The binder covers a mostly helical patch on the core-binding (CB) domain-containing protein of Singulisphaera acidiphila. Charged side chains dominate this surface, alongside a small hydrophobic area that runs from a helix into a loop. The binder is a 125-residue nanobody, and most of its contacts come from CDR3, its third binding loop. However plausible they look, the structures and binding effects described here are computed, not measured.

Target sequence: MAIPILGPEFDMASSTYDPKTGKARVFFRYGGRQCNRTVKVKSARAADALCETIDQTIADLERGRLALPPDANIVTFIVSGGTVVQNTTQAASPEAVTLADLFERYRTDSPPHLEASTRKMQEIHFRRLLEVFPLKSVKAFDKAAAQEYVSRRVKQRYRGKPIQRETIAKELKTLRQAWSWIATRCQDVTPPTFVLERVMNSTRIAERPSGA

Starting nanobody: EVQLVESGGGLVEAGGSLRLSCVASGLVPYLRTMAWFRQVPGQEREFVSHIRPANGRAYYADSVKGRFTISRDNAKNAMYLQMNELKPDDTAVYYCAAAYMNFYDEEDEELYAFWGQGTQVTVSS

The predicted pose of the binder on its target:
């Protein structure tokens, strides 16, 4: 009997503990974002206990048993077990940028003078990407992820017909364009790691007609 | 994937009030916008209101400003539309919609990925 689990198996919080400094870096996922925080703890056992608190707090948020206040810092709130809503003086760590985060940055800081029709097309493409990869981080979107996107999209239907390869290529092109734009403007986003032509060429066999 | 279920529709006299509910299930923590649309048979869907679940920021169509209030209850994974001072022109099927991202134009129905089945609101004179 499969147990319903929200998100992938690595959604469980984890940590690395440095006994020399008494600090632990905890890692977890929430709201499609990879998060981390460095905190001072007494021991490796205390770091493990913090991960359990994080897991429980996330589960409570996802089940609706605990509410995130509108102006709370999400990492601080979760790491505290739901008791602290504002940033503390503890060291902050960079949060992983997801595709949804990338698209939000692009919406608020897009190239100047985009026509309304172009903006709509881009947002439709972003929606398609998020329907396949709602949780994916930008850093994890490599050649293999792009190949997986093509493989899953070609199995989808639009008005009863398979999605065209050219359409899928345009969606990935839009991703690369938005990603490249943000990478020139944000230090925490590295440039795209996949080459569109190589992705499309490596998946060409999957488009051969099987008898339809 | 997200499933949305509306409830709370019904028949009400002009000037009355109704509260619509939309309960979400699935990948709910990843929703970045939720909205209400309405449709009169034979017409295109009309935007009513949207909310950003993360911060509660809301926006309303001019036709409902001051009469309708969108809100959320994270404990129940629910969004609500409180409709006051109802008019016969508010008669429609009301739909809940959601997406994993925010948009330049949250009024554009084509951009929303997830939709409920709708709940009928009828306002009699």
């Amino acid at each position: 009997m499969a147990i319903p689990i929200l998100g992938p198996e690595f959604d469980m919080a984890s940590s690395t503990y440095d006994p020399k400094t008494g600090k632990a870096r905890v890692f977890f996922r929430y709201g499609g974002r990879q998060c981390n925080r460095t905190v001072k703890v007494k021991s490796a056992r205390a770091a493990d206990a913090l991960c359990e608190t994080i897991d429980q707090t996330i589960a409570d948020l996802e089940r609706g048993r605990l509410a995130l206040p509108p102006d709370a810092n999400i990492v601080t709130f979760i790491v505290s077990g739901g008791t602290v809503v504002q940033n503390t003086t503890q060291a902050a760590s960079p949060e992983a940028v997801t595709l949804a985060d990338l698209f939000e940055r692009y919406r608020t800081d897009s190239p100047p003078h985009l026509e309304a029709s172009t903006r709509k097309m881009q947002e439709i493409h972003f929606r398609r990407l998020l329907e396949v990869f709602p949780l994916k981080s930008v850093k994890a979107f490599d050649k293999a992820a792009a190949q997986e996107y093509v493989s899953r999209r070609v199995k989808q239907r639009y008005r009863g017909k398979p999605i065209q390869r050219e359409t899928i290529a345009k969606e990935l092109k839009t991703l690369r364009q938005a990603w490249s734009w943000i990478a020139t403007r944000c230090q925490d986003v590295t440039p795209p790691t996949f080459v569109l032509e190589r992705v499309m060429n490596s998946t060409r066999i999957a488009e051969r007609p099987s008898g339809a | 994937e997200v499933q949305l279920v509306e409830s709370g529709g019904g028949l009400v006299e002009a000037g009355g009030s109704l509260r619509l509910s939309c309960v979400a299930s699935g990948l709910v923590p990843y929703l970045r916008t939720m909205a209400w649309f309405r449709q009169v048979p034979g017409q295109e869907r009309e935007f009513v209101s949207h909310i950003r679940p993360a911060n509660g920021r809301a926006y309303y169509a001019d036709s409902v400003k001051g009469r309708f209030t969108i809100s959320r209850d994270n404990a129940k994974n629910a969004m609500y539309l409180q409709m006051n001072e109802l008019k016969p022109d508010d008669t429609a099927v009301y739909y809940c919609a959601a997406a994993y991202m925010n948009f330049y134009d949250e009024e554009d129905e084509e951009l929303y990925a997830f939709w409920g089945q709708g709940t009928q609101v009828t306002v009699s004179s």

Numbering runs sequentially along each chain rather than following an antibody scheme. At the start, binder Tyr100 and Met101 cover the hydrophobic area formed by target Phe126, Leu130 and Pro134. Binder Asp108 and Glu110 form salt bridges with target Lys120, as binder Arg32 does with target Asp101. Each round alters the working design, meaning the best one so far.

## Round 1: positions 32, 108 and 111

The model suggests that Arg32Asn, Asp108Glu and Leu111Ile leave affinity for the target far lower than before. The variant cannot be placed reliably, so its contacts are unknown. Asparagine lacks the charge that pairs binder Arg32, in CDR1, with target Asp101, which may contribute. The starting design stays.

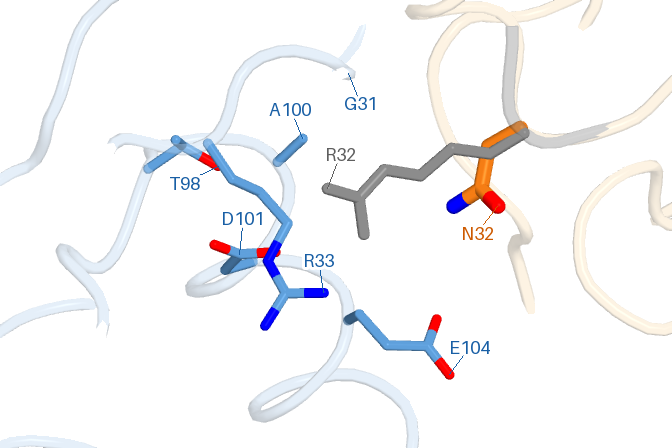
Arg32Asn overlaid on the earlier pose near target Ala100, Asp101 and Glu104, with the old side chain gray, the new one orange and target residues blue. Only one of the repeated predictions is pictured each time, with dashes for its possible hydrogen bonds; some don't hold up in repeat predictions, and the text doesn't count them.

## Round 2: positions 56, 101 and 105

The Gly56Asp, Met101Phe and Asp105Ser variant is built from the working design. It is predicted to be the weaker binder and is set aside. Phe101 keeps methionine's packing against target Glu123, Phe126 and Leu130 and adds Arg127, while binder positions 56 and 105 make little or no contact. The nanobody sits differently, but these contacts do not explain the loss.

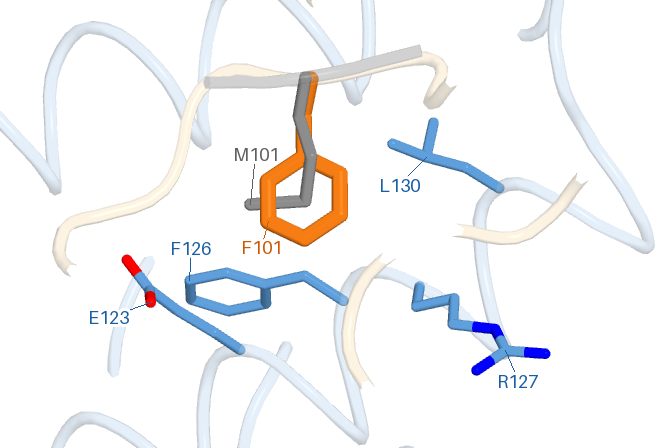
Met101Phe among target Glu123, Phe126, Arg127 and Leu130.

## Round 3: positions 101, 105 and 108

Met101Phe, Asp105Ser and Asp108Ser, placed in the working design, shift predicted binding very unfavorably. No trustworthy structure of the complex emerges. CDR3 loses acidic side chains, including a partner of target Lys120, but the loss cannot be pinned on any one change. None is kept.

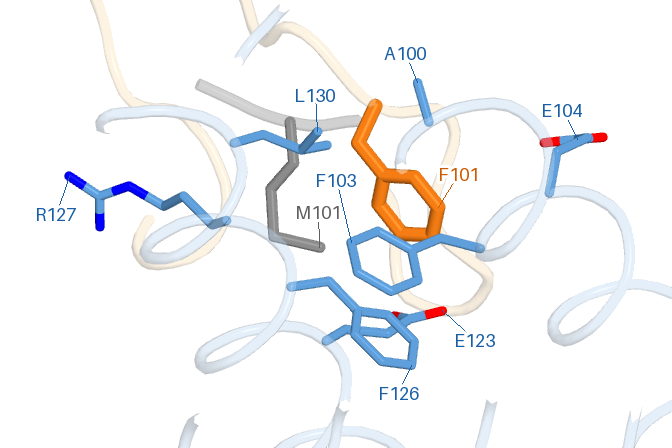
Met101Phe with nearby target residues, including Phe103, Phe126 and Leu130.

## Round 4: positions 56, 105 and 113

According to the model, Gly56Asp, Asp105Ser and Ala113Gly leave affinity higher than before, and all are carried forward. Ala113 rests against target Arg127 and Glu131, whereas glycine only grazes them. As the nanobody shifts, target Arg127 gains packing from binder Met101, and its backbone hydrogen-bond partner changes from binder Tyr112 to Leu111. Asp56, in CDR2, and Ser105 remain peripheral. Removing alanine's methyl group may let the loop resettle, though that change is not tested alone.

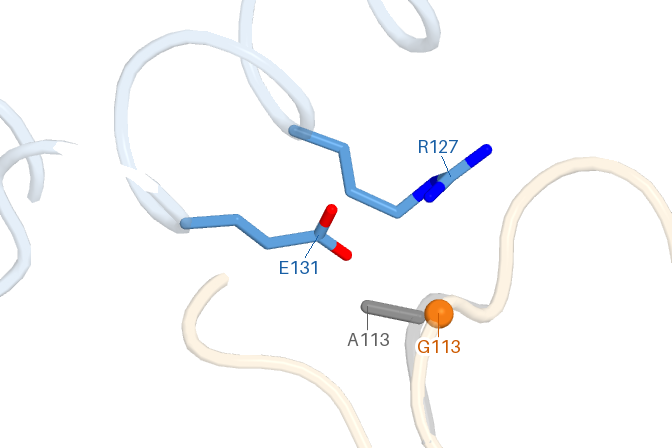
Ala113Gly beside target Arg127 and Glu131.

## Round 5: positions 54, 100 and 104

Built from the working design, the Ala54Ile, Tyr100Leu and Tyr104Ala variant is expected to bind much more weakly, and is dropped. Tyr100 spans target Leu130, Glu131 and Pro134, but leucine reaches only Leu130. Ala104 still touches target Arg119 and keeps its backbone bond to Glu123, while binder position 54 has no lasting contact. The smaller replacements for tyrosine probably cover the surface less well.

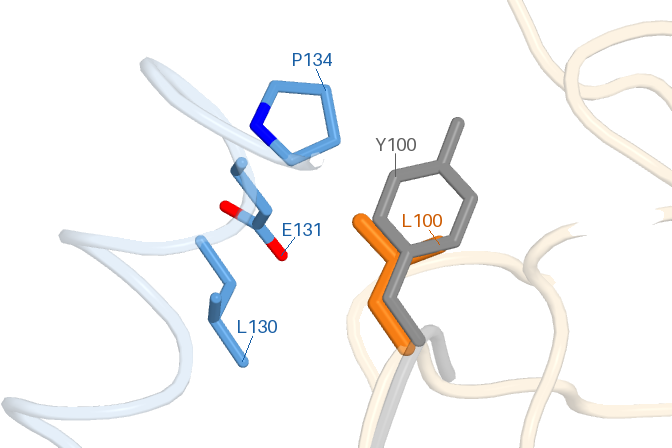
Tyr100Leu beside target Leu130, Glu131 and Pro134.

## Round 6: positions 52, 55 and 103

Introducing Arg52Asn, Asn55Thr and Phe103Trp moves predicted binding sharply for the worse, so the working design stands. Binder Arg52, in CDR2, lies near the similarly positive target Arg107, and removing its charge looks helpful on paper. Yet the variant finds no dependable placement. Tryptophan may be too bulky where binder Phe103 meets target Glu123, or Arg52 may have a role its contacts do not show.

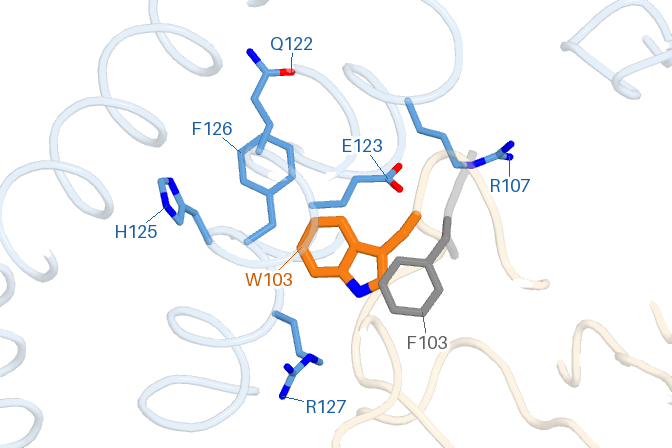
Phe103Trp overlaid on the earlier pose near target Arg107, Glu123 and Phe126.

## Round 7: positions 30, 101 and 102

The model suggests that Tyr30Ala, Met101Phe and Asn102Thr raise affinity, and they join the working design. Phe101 keeps methionine's partners, target Glu123, Phe126, Arg127 and Leu130. Thr102 hydrogen-bonds to target Arg107, where asparagine bonds to Glu104. In CDR1, Ala30 largely releases target Leu135, and binder Leu27 takes up that packing. Met101Phe also appears in the unsuccessful rounds 2 and 3, so its value may depend on its companions.

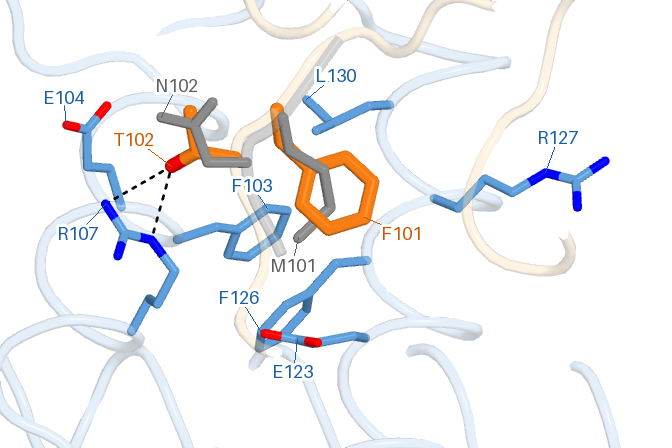
Met101Phe and Asn102Thr among target Glu104, Arg107, Phe126 and Leu130.

## Round 8: positions 104 and 108

The Tyr104Asn and Asp108Gly variant comes from the working design. It is by far the weaker binder in the prediction and is discarded. Asn104 hydrogen-bonds to target Arg107, giving up tyrosine's packing against Arg119 and its backbone bond to Glu123. Gly108 loses the salt bridge to target Lys120. Together these losses probably loosen the loop's hold on that helix.

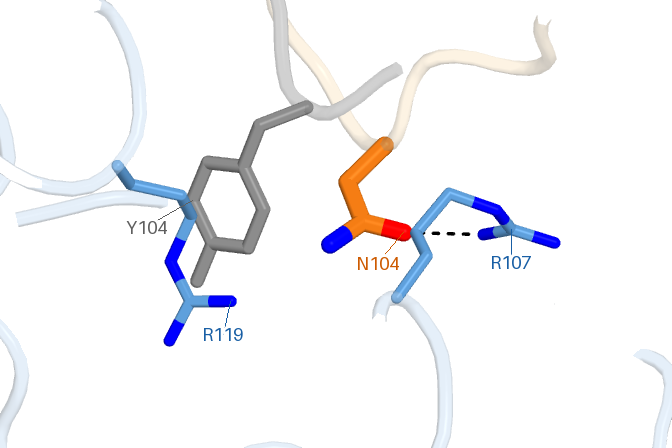
Tyr104Asn with target Arg107 and Arg119.

## Round 9: positions 100 and 110

Tyr100Phe and Glu110Tyr, placed in the working design, cause a large unfavorable shift in computed binding and are not retained. Phe100 preserves the contacts with target Leu130, Glu131 and Pro134. Tyr110 lies against target Lys120 but cannot replace glutamate's salt bridge, and the bridge from binder Asp108 disappears too. Lost charge pairing seems the likelier cause, although Tyr100's hydroxyl may also matter.

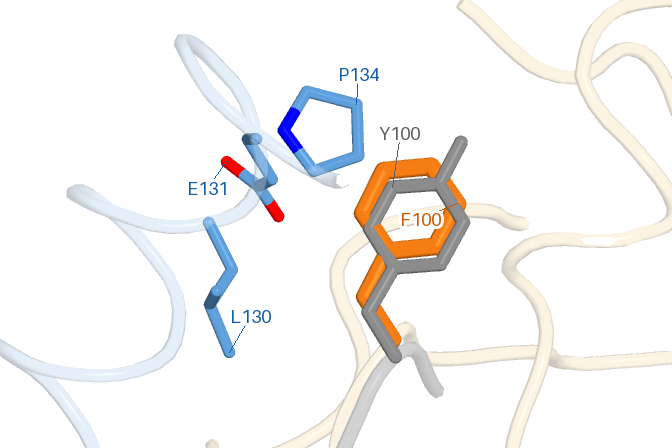
Tyr100Phe against target Leu130, Glu131 and Pro134.

## Round 10: positions 30, 101 and 104

In the model, Ala30Arg, Phe101Tyr and Tyr104Arg leave affinity far below that of the working design, which stays. Arg30 gains a hydrogen bond to the backbone of target Pro134, and Tyr101 trades target Arg127 for Phe103 and Arg107. However, Arg104 brings positive charge close to target Arg119, and binder Arg32 loses its bridge to target Asp101. Those electrostatic costs may outweigh the new contacts.

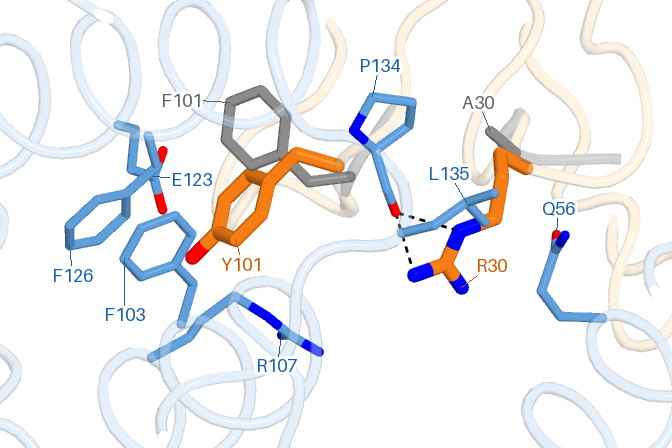
Phe101Tyr and Ala30Arg with target Phe103, Arg107, Pro134 and Leu135.

## Round 11: positions 100 and 108

Made from the working design, the Tyr100His and Asp108Asn variant is predicted to be much the weaker binder and goes no further. Histidine keeps target Leu130 and Pro134 but loses Glu131. Neutral Asn108 only brushes target Lys120, and binder Glu110 also loses its salt bridge there. As in round 9, leaving that lysine without an acidic partner is a plausible cost.

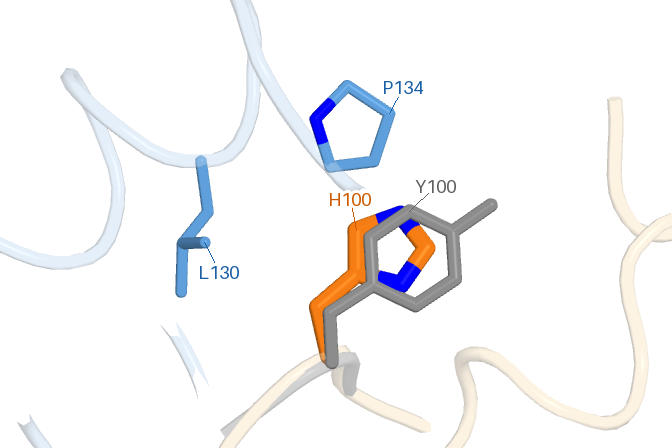
Tyr100His beside target Leu130 and Pro134.

## Round 12: positions 52, 103 and 112

Placing Arg52Leu, Phe103Gln and Tyr112Asp in the working design shifts expected binding steeply downward, and they are rejected. The modelled complex is too uncertain to read. Glutamine removes the ring lying against target Glu123, which might matter, but the binder also loses Arg52 near target Arg107 and a tyrosine that skims target Arg127.

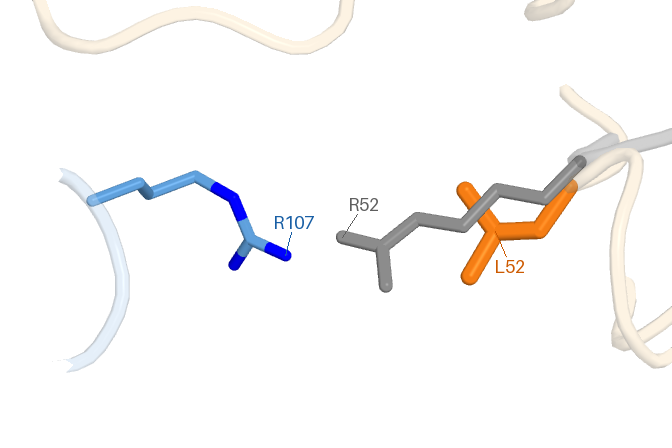
Arg52Leu overlaid on the earlier pose near target Arg107.

## Round 13: positions 103 and 112

The model suggests that Phe103Ile and Tyr112Phe leave affinity much lower, so neither is kept. Ile103 leaves target Glu123 and makes only glancing contact with Arg107, while Phe112 gains a backbone hydrogen bond to target Arg127. Binder Thr102 loses its bond to target Arg107, and binder Tyr104 comes off target Arg119. Phenylalanine at 103 may therefore help position its neighbors.

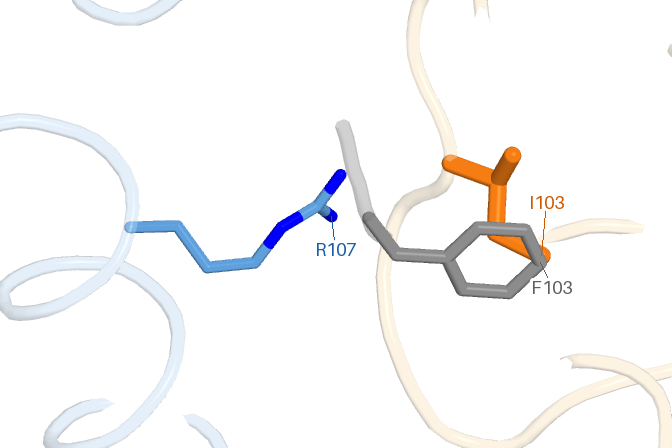
Phe103Ile near target Arg107.

## Round 14: positions 108 and 111

The Asp108Ser and Leu111Val variant is built from the working design. It is predicted to be the stronger binder and takes over. Ser108 rests against target Lys120 without a salt bridge, though binder Glu110 keeps its own. The shorter Val111 holds target Glu123 and releases Ile124. In the shifted pose, binder Ser105 contacts target Lys120 and hydrogen-bonds to Glu123, which may explain the gain. Asp108Ser is also part of round 3's large loss, so context seems to matter.

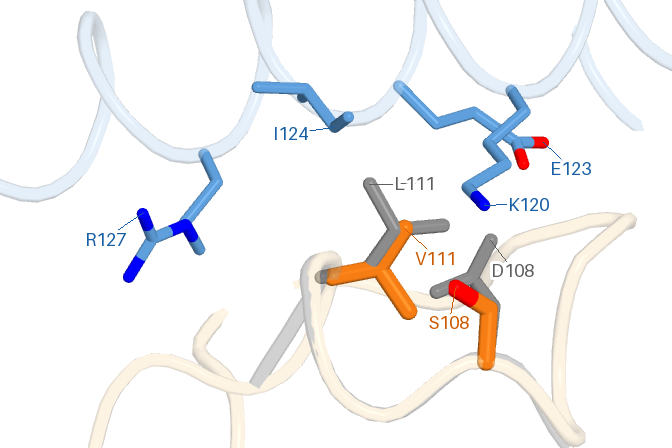
Leu111Val and Asp108Ser with target Lys120, Glu123, Ile124 and Arg127.

## Round 15: positions 30 and 105

Ala30Leu and Ser105Val, added to the working design, shift modelled binding very unfavorably and are left out. Valine touches target Arg119 and Lys120 but lacks the hydroxyl that bonds to Glu123, so only the backbone bond survives. Leu30 takes up target Leu135, while binder Leu27 moves from there to target Ala67 and binder Arg32 loses a salt bridge to target Glu104. Either the missing hydroxyl or the displaced CDR1 could be responsible.

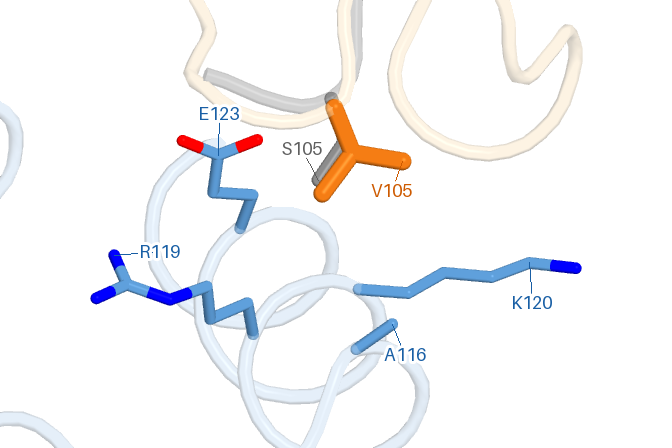
Ser105Val among target Ala116, Arg119, Lys120 and Glu123.

## What the target asks of a binder

The best design overall comes from round 14 and is predicted to bind far better than the start. It carries Tyr30Ala, Gly56Asp, Met101Phe, Asn102Thr, Asp105Ser, Asp108Ser, Leu111Val and Ala113Gly.

Final nanobody: EVQLVESGGGLVEAGGSLRLSCVASGLVPALRTMAWFRQVPGQEREFVSHIRPANDRAYYADSVKGRFTISRDNAKNAMYLQMNELKPDDTAVYYCAAAYFTFYSEESEEVYGFWGQGTQVTVSS

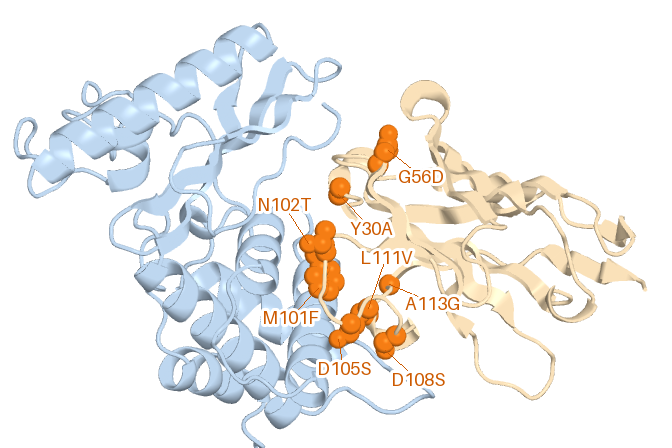
The whole final complex, with the target pale blue, the binder pale orange and side chains that differ from the start as orange spheres.

The predictions favor an aromatic core in CDR3: Tyr100 over target Leu130 and Pro134, Phe101 against target Phe126 and Leu130, Phe103 on target Glu123, and Tyr104 on target Arg119. Small hydroxyl-bearing side chains suit binder positions 102 and 105, where they hydrogen-bond to target Arg107 and Glu123, respectively. Charge pairing is favored between binder Arg32 and target Asp101 and Glu104, and between binder Glu110 and target Lys120. With that last bridge intact, binder position 108 can be serine, and the favored design also has small residues at 30, 111 and 113.

The predictions argue against replacing the binder's aromatics at 100, 103 and 104, leaving target Lys120 unpaired, or placing positive charge beside target Arg119. Variants lacking binder Arg52 also fare poorly, despite its like-charged neighbor. Because every round combines changes, these preferences are inferences from groups of changes rather than isolated effects.